Variants of a minibinder against a bacterial DUF433 domain-containing protein

The starting design is a three-helix minibinder of 67 residues, and all three helices lie against its target, a bacterial DUF433 domain-containing protein. All structures and binding outcomes here are computational estimates, and none has been measured.

Target sequence: MEIQDYFDFLASDDIRIKGSRIGIESVLYEYIYRARAPEEITQQFDTITLEQVHATILYYLHNKEEVSAYLADWLEFCRQQREEQKQNPSPARQRFRQLKAEAALER

Starting design: QPMTVAERQMKEVIRDLIEERSKEKDEDKKRKILAEILLLIEDLFAAPELSEEQIRIKNRLLNALYR

Here is the predicted structure of the unmutated complex.
Amino acid sequence: MEIQDYFDFLASDDIRIKGSRIGIESVLYEYIYRARAPEEITQQFDTITLEQVHATILYYLHNKEEVSAYLADWLEFCRQQREEQKQNPSPARQRFRQLKAEAALER
Amino acid sequence: QPMTVAERQMKEVIRDLIEERSKEKDEDKKRKILAEILLLIEDLFAAPELSEEQIRIKNRLLNALYR
């Protein structure tokens, strides 16, 4: 079994854990930036196994340059979307902000 | 600790976006909707400590998103 067999390479910016729709970026963000243990990550995503989480980490460690670029691209895209939402909030974002203020008052 | 009425409505906004994404065929639009969903989930569950119910609801939203 090759390490690549754990994943579906749908596009250069879309690598998912096989048998799930979870992108490797979700697992790796928790591991690298939130310092979560593999067992904790497995508990957060109920459609993947501990073996699959470890395979994702190993893939990252063996392909650091490429996977780090994959993560950086995703994180920059999210930063851009966050900035766009500040300037031009979607109807969903506007509704969400209103409800969040109401929730704070209900507490 | 149970979710407030407003928090349940916030969850439904997120569910509506998840449904919208599943019906979208344009990959660039799907990627933008995905980022929006993730930002809203982060905002809804921003508290430093979440109850077991909140963790369960967050995980159910994430799993619905990725099904």
């Amino acid at each position: 079994m090759e390490i690549q067999d754990y994943f579906d390479f749908l596009a250069s910016d879309d690598i998912r854990i096989k048998g799930s729709r979870i992108g490797i970026e979700s697992v790796l963000y928790e591991y690298i930036y939130r310092a979560r243990a593999p067992e904790e990550i497995t508990q957060q995503f109920d459609t993947i196994t501990l073996e699959q989480v470890h395979a994702t980490i190993l893939y990252y460690l063996h392909n650091k340059e490429e996977v780090s670029a994959y993560l950086a691209d995703w994180l920059e895209f999210c930063r851009q979307q966050r900035e766009e939402q500040k300037q031009n909030p979607s109807p969903a974002r506007q509704r969400f902000r209103q409800l969040k203020a109401e929730a704070a008052l209900e507490r | 600790q149970p979710m407030t009425v407003a928090e349940r409505q916030m969850k439904e906004v997120i569910r509506d976006l998840i449904e919208e994404r599943s019906k979208e065929k344009d990959e660039d639009k799907k990627r933008k909707i995905l980022a929006e969903i993730l930002l809203l989930i982060e905002d809804l569950f921003a508290a430093p400590e979440l109850s077991e119910e909140q963790i369960r609801i967050k995980n159910r939203l994430l799993n619905a998103l990725y099904r």

Helix 1 runs along the target helix that carries Ala92, Phe96 and Leu99. Helix 2 covers target Trp74 and Phe77, reaches Phe96, and forms salt bridges at both ends. Helix 3 meets the target around Arg21 and Asp46. Each mutant is compared with the parent sequence, meaning the best design up to that point.

1. The first mutant has tyrosine in place of Thr4, a loop residue that hydrogen-bonds to target Glu106 and rests against Arg107. The edit is predicted to be neutral and is not kept. The tyrosine finds no lasting partner, and binder Glu7 loses its salt bridge to target Arg107, so these edge contacts seem to contribute little.

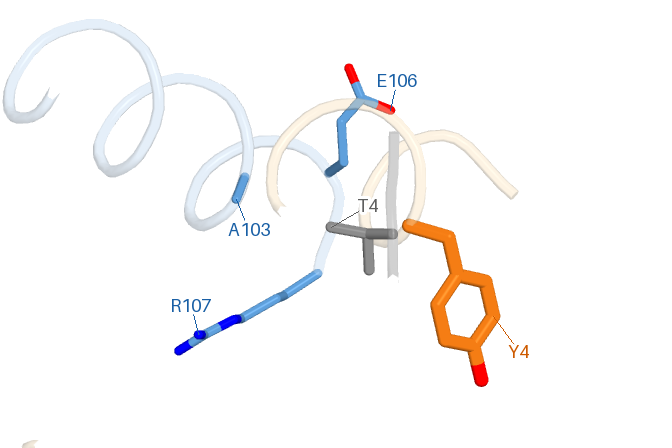
Tyrosine (orange) in place of Thr4 (gray), with target Ala103, Glu106 and Arg107 in blue. Throughout, dashed lines are the polar contacts of just the one model drawn; the text counts only contacts that most of the models share.

2. Two edits come together: tryptophan in place of Met10, which lies against target Phe96, Leu99 and Lys100, and threonine in place of Ala35, which touches target Phe77 and Gln81. Predicted binding is far weaker, and both are dropped. The binder can no longer be placed reliably on the target. Either larger side chain might crowd a close-fitting site, but their effects cannot be separated.

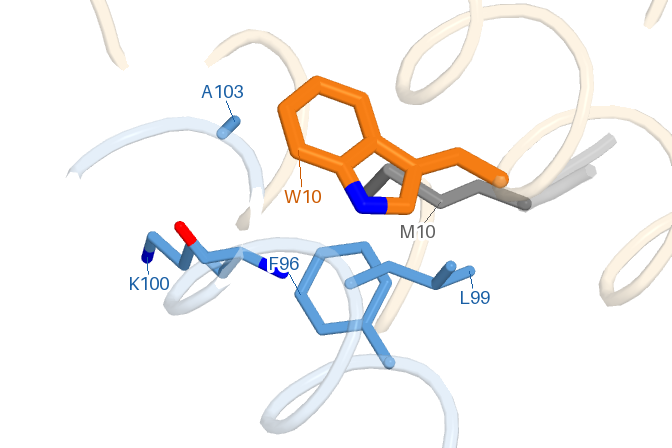
Tryptophan in place of Met10, with target Phe96, Leu99, Lys100 and Ala103.

3. On helix 2, tyrosine goes in place of Leu38, which contacts target Trp74. This is computed to be favorable, and Tyr38 enters the parent sequence. The tyrosine has no consistent target contact in this model, and the only gain is binder Leu39 meeting target Gln81, so the contacts do not readily explain the result.

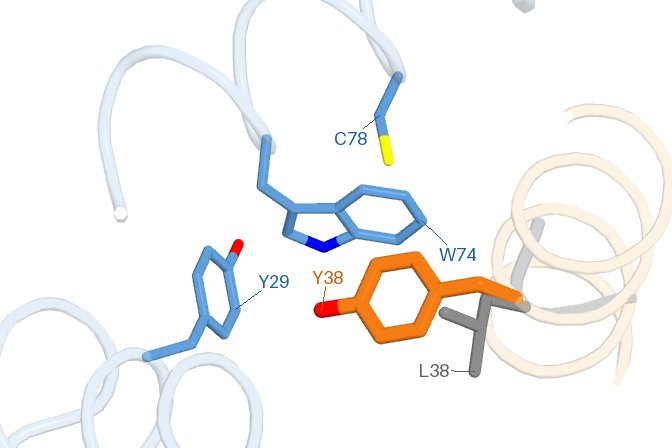
Tyrosine in place of Leu38, with target Tyr29, Trp74 and Cys78.

4. Next is asparagine in place of Leu39, which sits against target Gln81 and Arg82. Predicted affinity is higher, and the edit is carried forward. Asn39 hydrogen-bonds to the backbone of target Cys78 and, through its own backbone, to Arg82. Binder Glu42 also switches its salt bridge from target Arg82 to Arg34. An amide probably suits this spot because it can engage a backbone group that leucine can only cover.

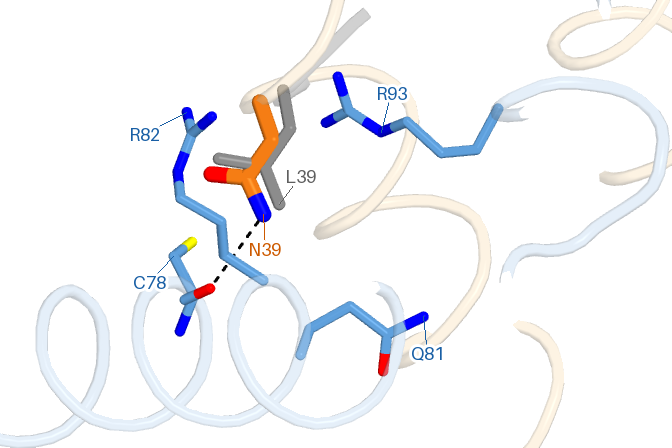
Asparagine in place of Leu39, with target Cys78, Gln81, Arg82 and Arg93.

5. The same position now takes valine in place of Asn39, the hydrogen-bond partner of target Cys78 and Arg82. The edit is predicted to be strongly deleterious, so asparagine stays. Valine still touches Arg82, but both hydrogen bonds disappear, and binder Leu44 leaves target Phe96. With leucine and valine both behind asparagine, the polar interaction looks important. Valine's branching near the backbone may also suit the helix poorly.

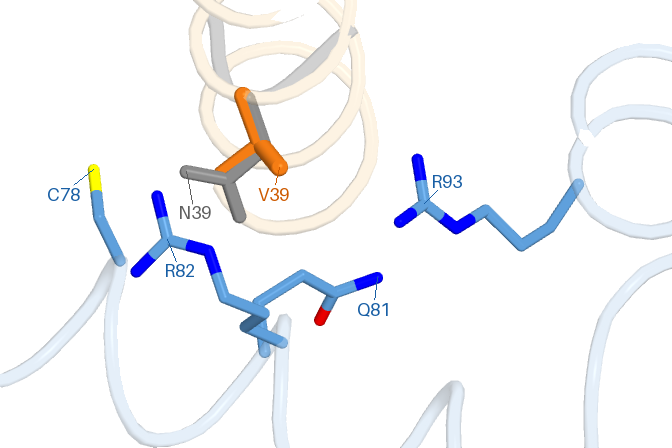
Valine in place of Asn39, with target Cys78, Gln81, Arg82 and Arg93.

6. Helix 1 receives alanine in place of Gln9, which leans on target Leu99. Predicted binding is essentially unchanged, and the parent sequence stands. Alanine still reaches Leu99, which suggests that the outer part of the glutamine adds little.

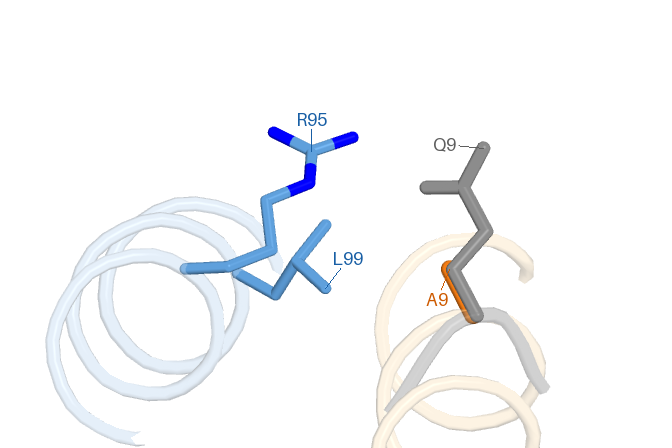
Alanine in place of Gln9, with target Arg95 and Leu99.

7. This mutant carries valine in place of Met10, whose side chain spans target Phe96, Leu99 and Lys100. It is computed to be unfavorable and is set aside. Valine keeps the first two contacts but misses Lys100, and binder Thr4 lets go of target Glu106 and Arg107. Methionine's long, flexible chain likely fits this surface better than a short, branched one.

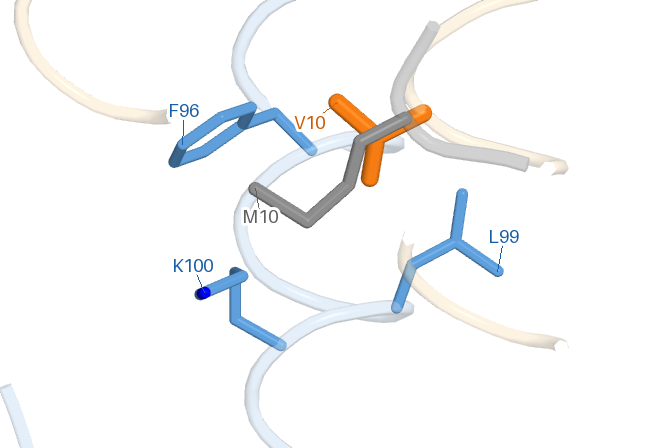
Valine in place of Met10, with target Phe96, Leu99 and Lys100.

8. At the C-terminus, glutamate stands in place of Arg67, whose backbone hydrogen-bonds to target Arg21. The charge reversal is predicted to be neutral, and arginine remains. Glu67 holds no regular contact with the target, so neither the terminal charge nor that hydrogen bond appears to matter much.

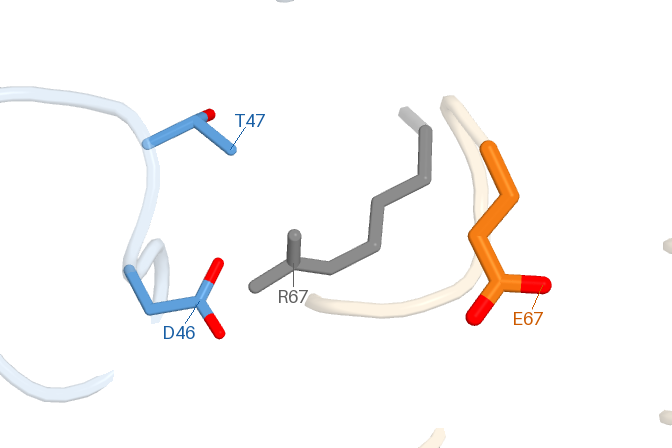
Glutamate in place of Arg67, with target Asp46 and Thr47.

9. Helix 3 takes tyrosine in place of Asn63, which hydrogen-bonds to both the side chain and the backbone of target Asp46. Predicted affinity is lower, so Asn63 is retained. The tyrosine settles on no target residue, and binder Leu62 and Arg31 lose contact with target Gln44 and Trp74, respectively. The bulky ring probably cannot reproduce the close hydrogen bonding of a small amide to this loop.

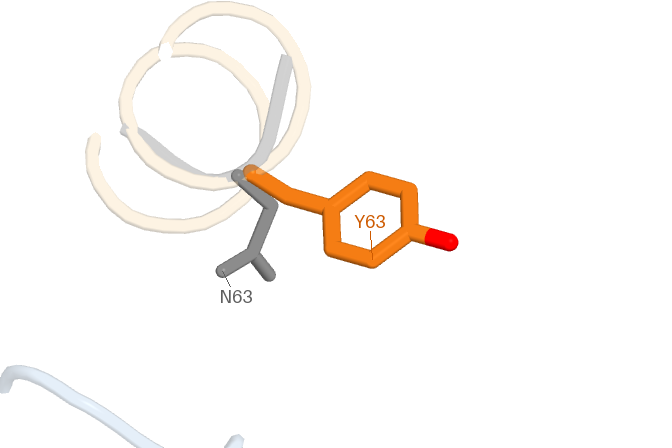
Tyrosine in place of Asn63, with the old binder superimposed on the new pose and no target residue near enough to draw.

10. One turn away, serine goes in place of Asn59, which touches target Gln44. The edit is expected neither to help nor to hurt, and it is not adopted. Serine contacts target Phe45 and hydrogen-bonds to Asp46, while binder Tyr66 loses its hydrogen bond to target Ser26. The gains and losses along helix 3 may simply cancel.

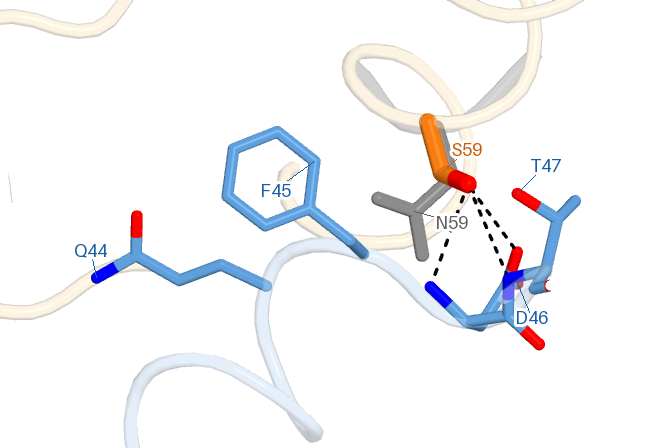
Serine in place of Asn59, with the old binder superimposed on the new pose beside target Gln44, Phe45, Asp46 and Thr47.

11. This mutant combines serine in place of Glu36 with tryptophan in place of Asp43. Glu36 hydrogen-bonds to target Ser90, while Asp43 forms salt bridges with target Arg82 and Arg93 and touches Phe96. The pair is expected to hurt binding, and neither edit is kept. Ser36 makes no stable contact. Trp43 spreads over target Arg93, Phe96, Arg97 and Lys100, but the salt bridges are gone and binder Leu40 and Leu44 each lose a contact. Added bulk seems a poor trade for the polar interactions, although neither edit can be blamed alone.

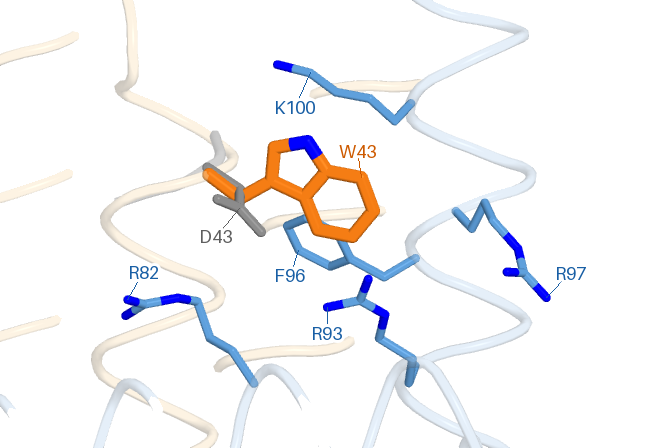
Tryptophan in place of Asp43, with target Arg82, Arg93, Phe96, Arg97 and Lys100.

12. Two leucines change at once: arginine in place of Leu17, which touches target Ala92, and lysine in place of Leu34, which touches target Trp74. Predicted binding is stronger, and both edits join the parent sequence. Each new side chain preserves the old contact. Lys34 adds a salt bridge to target Glu25, despite lying near the like-charged target Arg16, and binder Tyr66 now engages that arginine. Adding a charge pair while keeping the packing is a plausible explanation, but no mutant separates the two edits.

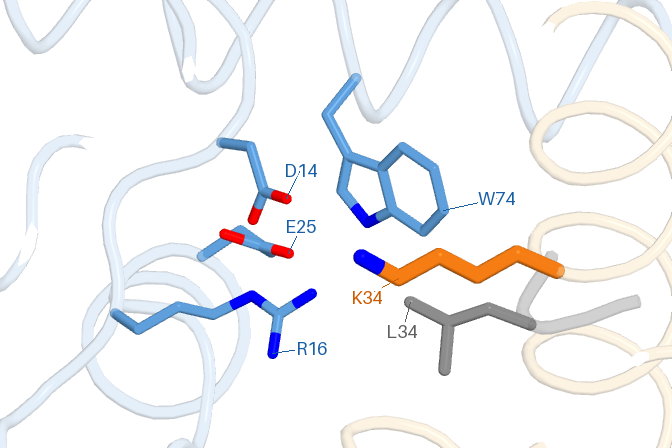
Lysine in place of Leu34, with target Asp14, Arg16, Glu25 and Trp74.

13. Here aspartate is put in place of Tyr66, which nestles among target Arg16, Arg21, Ile22 and Gly23 and hydrogen-bonds to Glu25 and Ser26. The edit is predicted to be deleterious, and tyrosine stays. Aspartate manages only a contact with target Ile22 and a backbone hydrogen bond to target Arg21. Losing the ring and its hydroxyl is the likely cost, and a negative charge near target Glu25 may add to it.

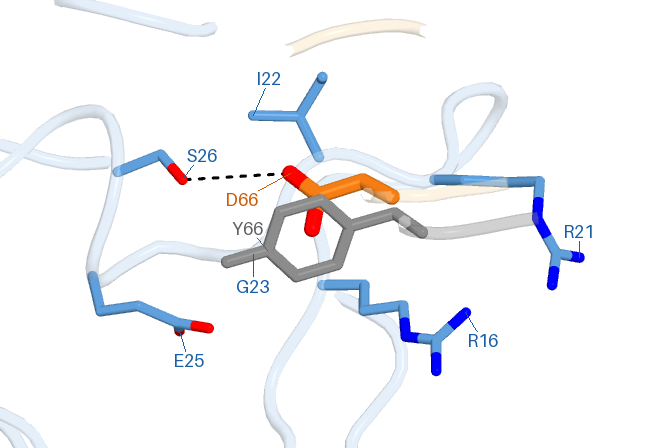
Aspartate in place of Tyr66, with target Arg16, Arg21, Ile22, Gly23, Glu25 and Ser26.

14. Back on helix 2, histidine appears in place of Leu40, which rests on target Arg93 and Phe96. Predicted affinity is about the same, so leucine is retained. Histidine touches the same two residues, suggesting that a more polar ring can cover this patch equally well.

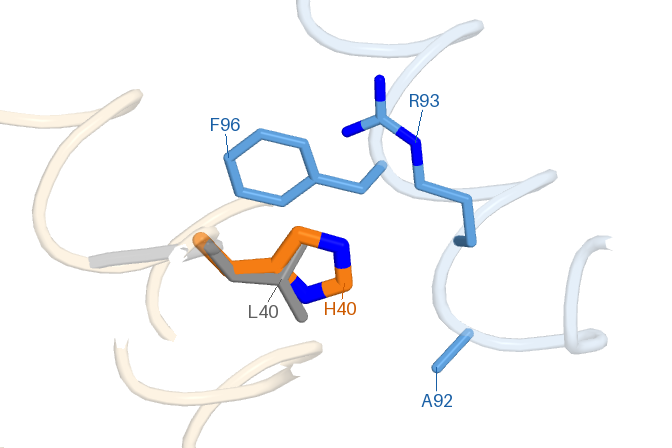
Histidine in place of Leu40, with target Ala92, Arg93 and Phe96.

15. Phenylalanine is then tried in place of Leu40, again facing target Arg93 and Phe96. It is computed to be neutral and is not carried forward. The ring also reaches target Ala92, but binder Arg17 loses that residue and binder Leu44 loses Phe96. Together with histidine, this points to a tolerant position where extra size mostly redistributes the packing.

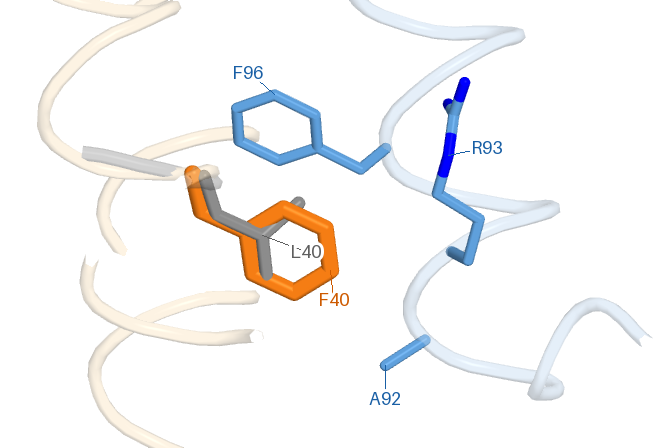
Phenylalanine in place of Leu40, with target Ala92, Arg93 and Phe96.

16. On helix 3, lysine goes in place of Arg56, which only grazes target Asp46. Predicted binding holds level, leaving the parent sequence as it is. Lysine has no persistent target contact, and exchanging two positive side chains at the margin presumably disturbs little.

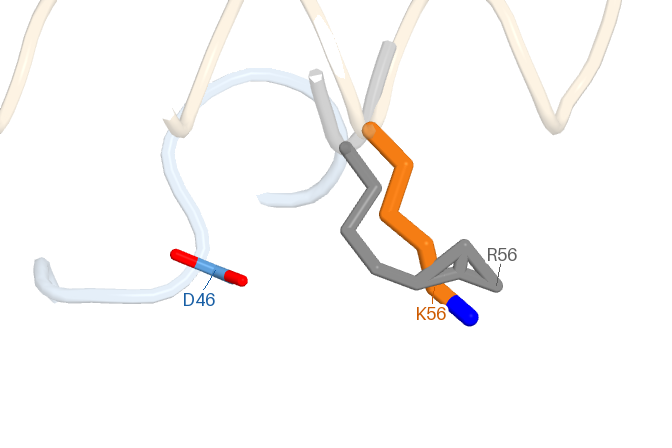
Lysine in place of Arg56, with target Asp46.

The best design overall is mutant 12, which differs from the start by Arg17, Lys34, Tyr38 and Asn39. Its predicted binding is far stronger than that of the starting design, and its interface is modelled with confidence.

Final design: QPMTVAERQMKEVIRDRIEERSKEKDEDKKRKIKAEIYNLIEDLFAAPELSEEQIRIKNRLLNALYR

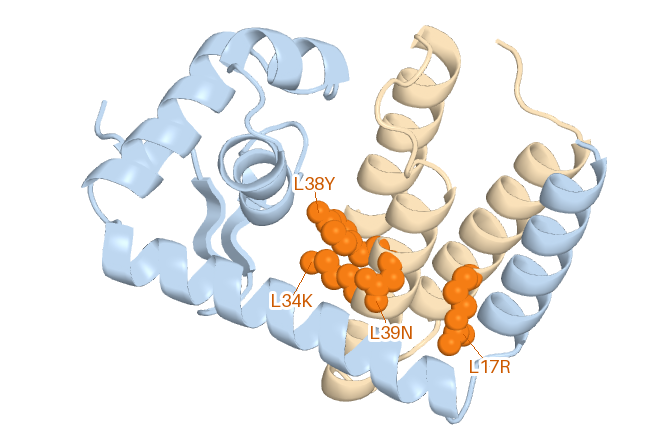
The whole final complex, with the target pale blue, the binder pale orange and the side chains that differ from the start as orange spheres.

The predictions favor a binder that covers target Phe96 and Leu99 with nonpolar side chains and places specific polar groups beyond them. On the binder, position 10 does better with flexible methionine than with valine, while position 40 accepts leucine, histidine or phenylalanine. Positions 39 and 63 favor asparagine, for hydrogen bonds to the backbone of target Cys78 and to the target's Asp46–Thr47 loop. Position 66 favors tyrosine, which both packs and hydrogen-bonds near target Glu25 and Ser26. Tyrosine is also preferred to leucine at 38, beside target Trp74, for reasons that remain unclear.

Evidence from paired edits supports long, positive side chains at binder positions 17 and 34, acidic ones at 36 and 43, and leaving Ala35 small. The changes tried at 4, 9, 56, 59 and 67 make little predicted difference. The models argue against aliphatic side chains at 39, a bulky ring at 63, a short acid at 66, and enlarging 10 and 35 together.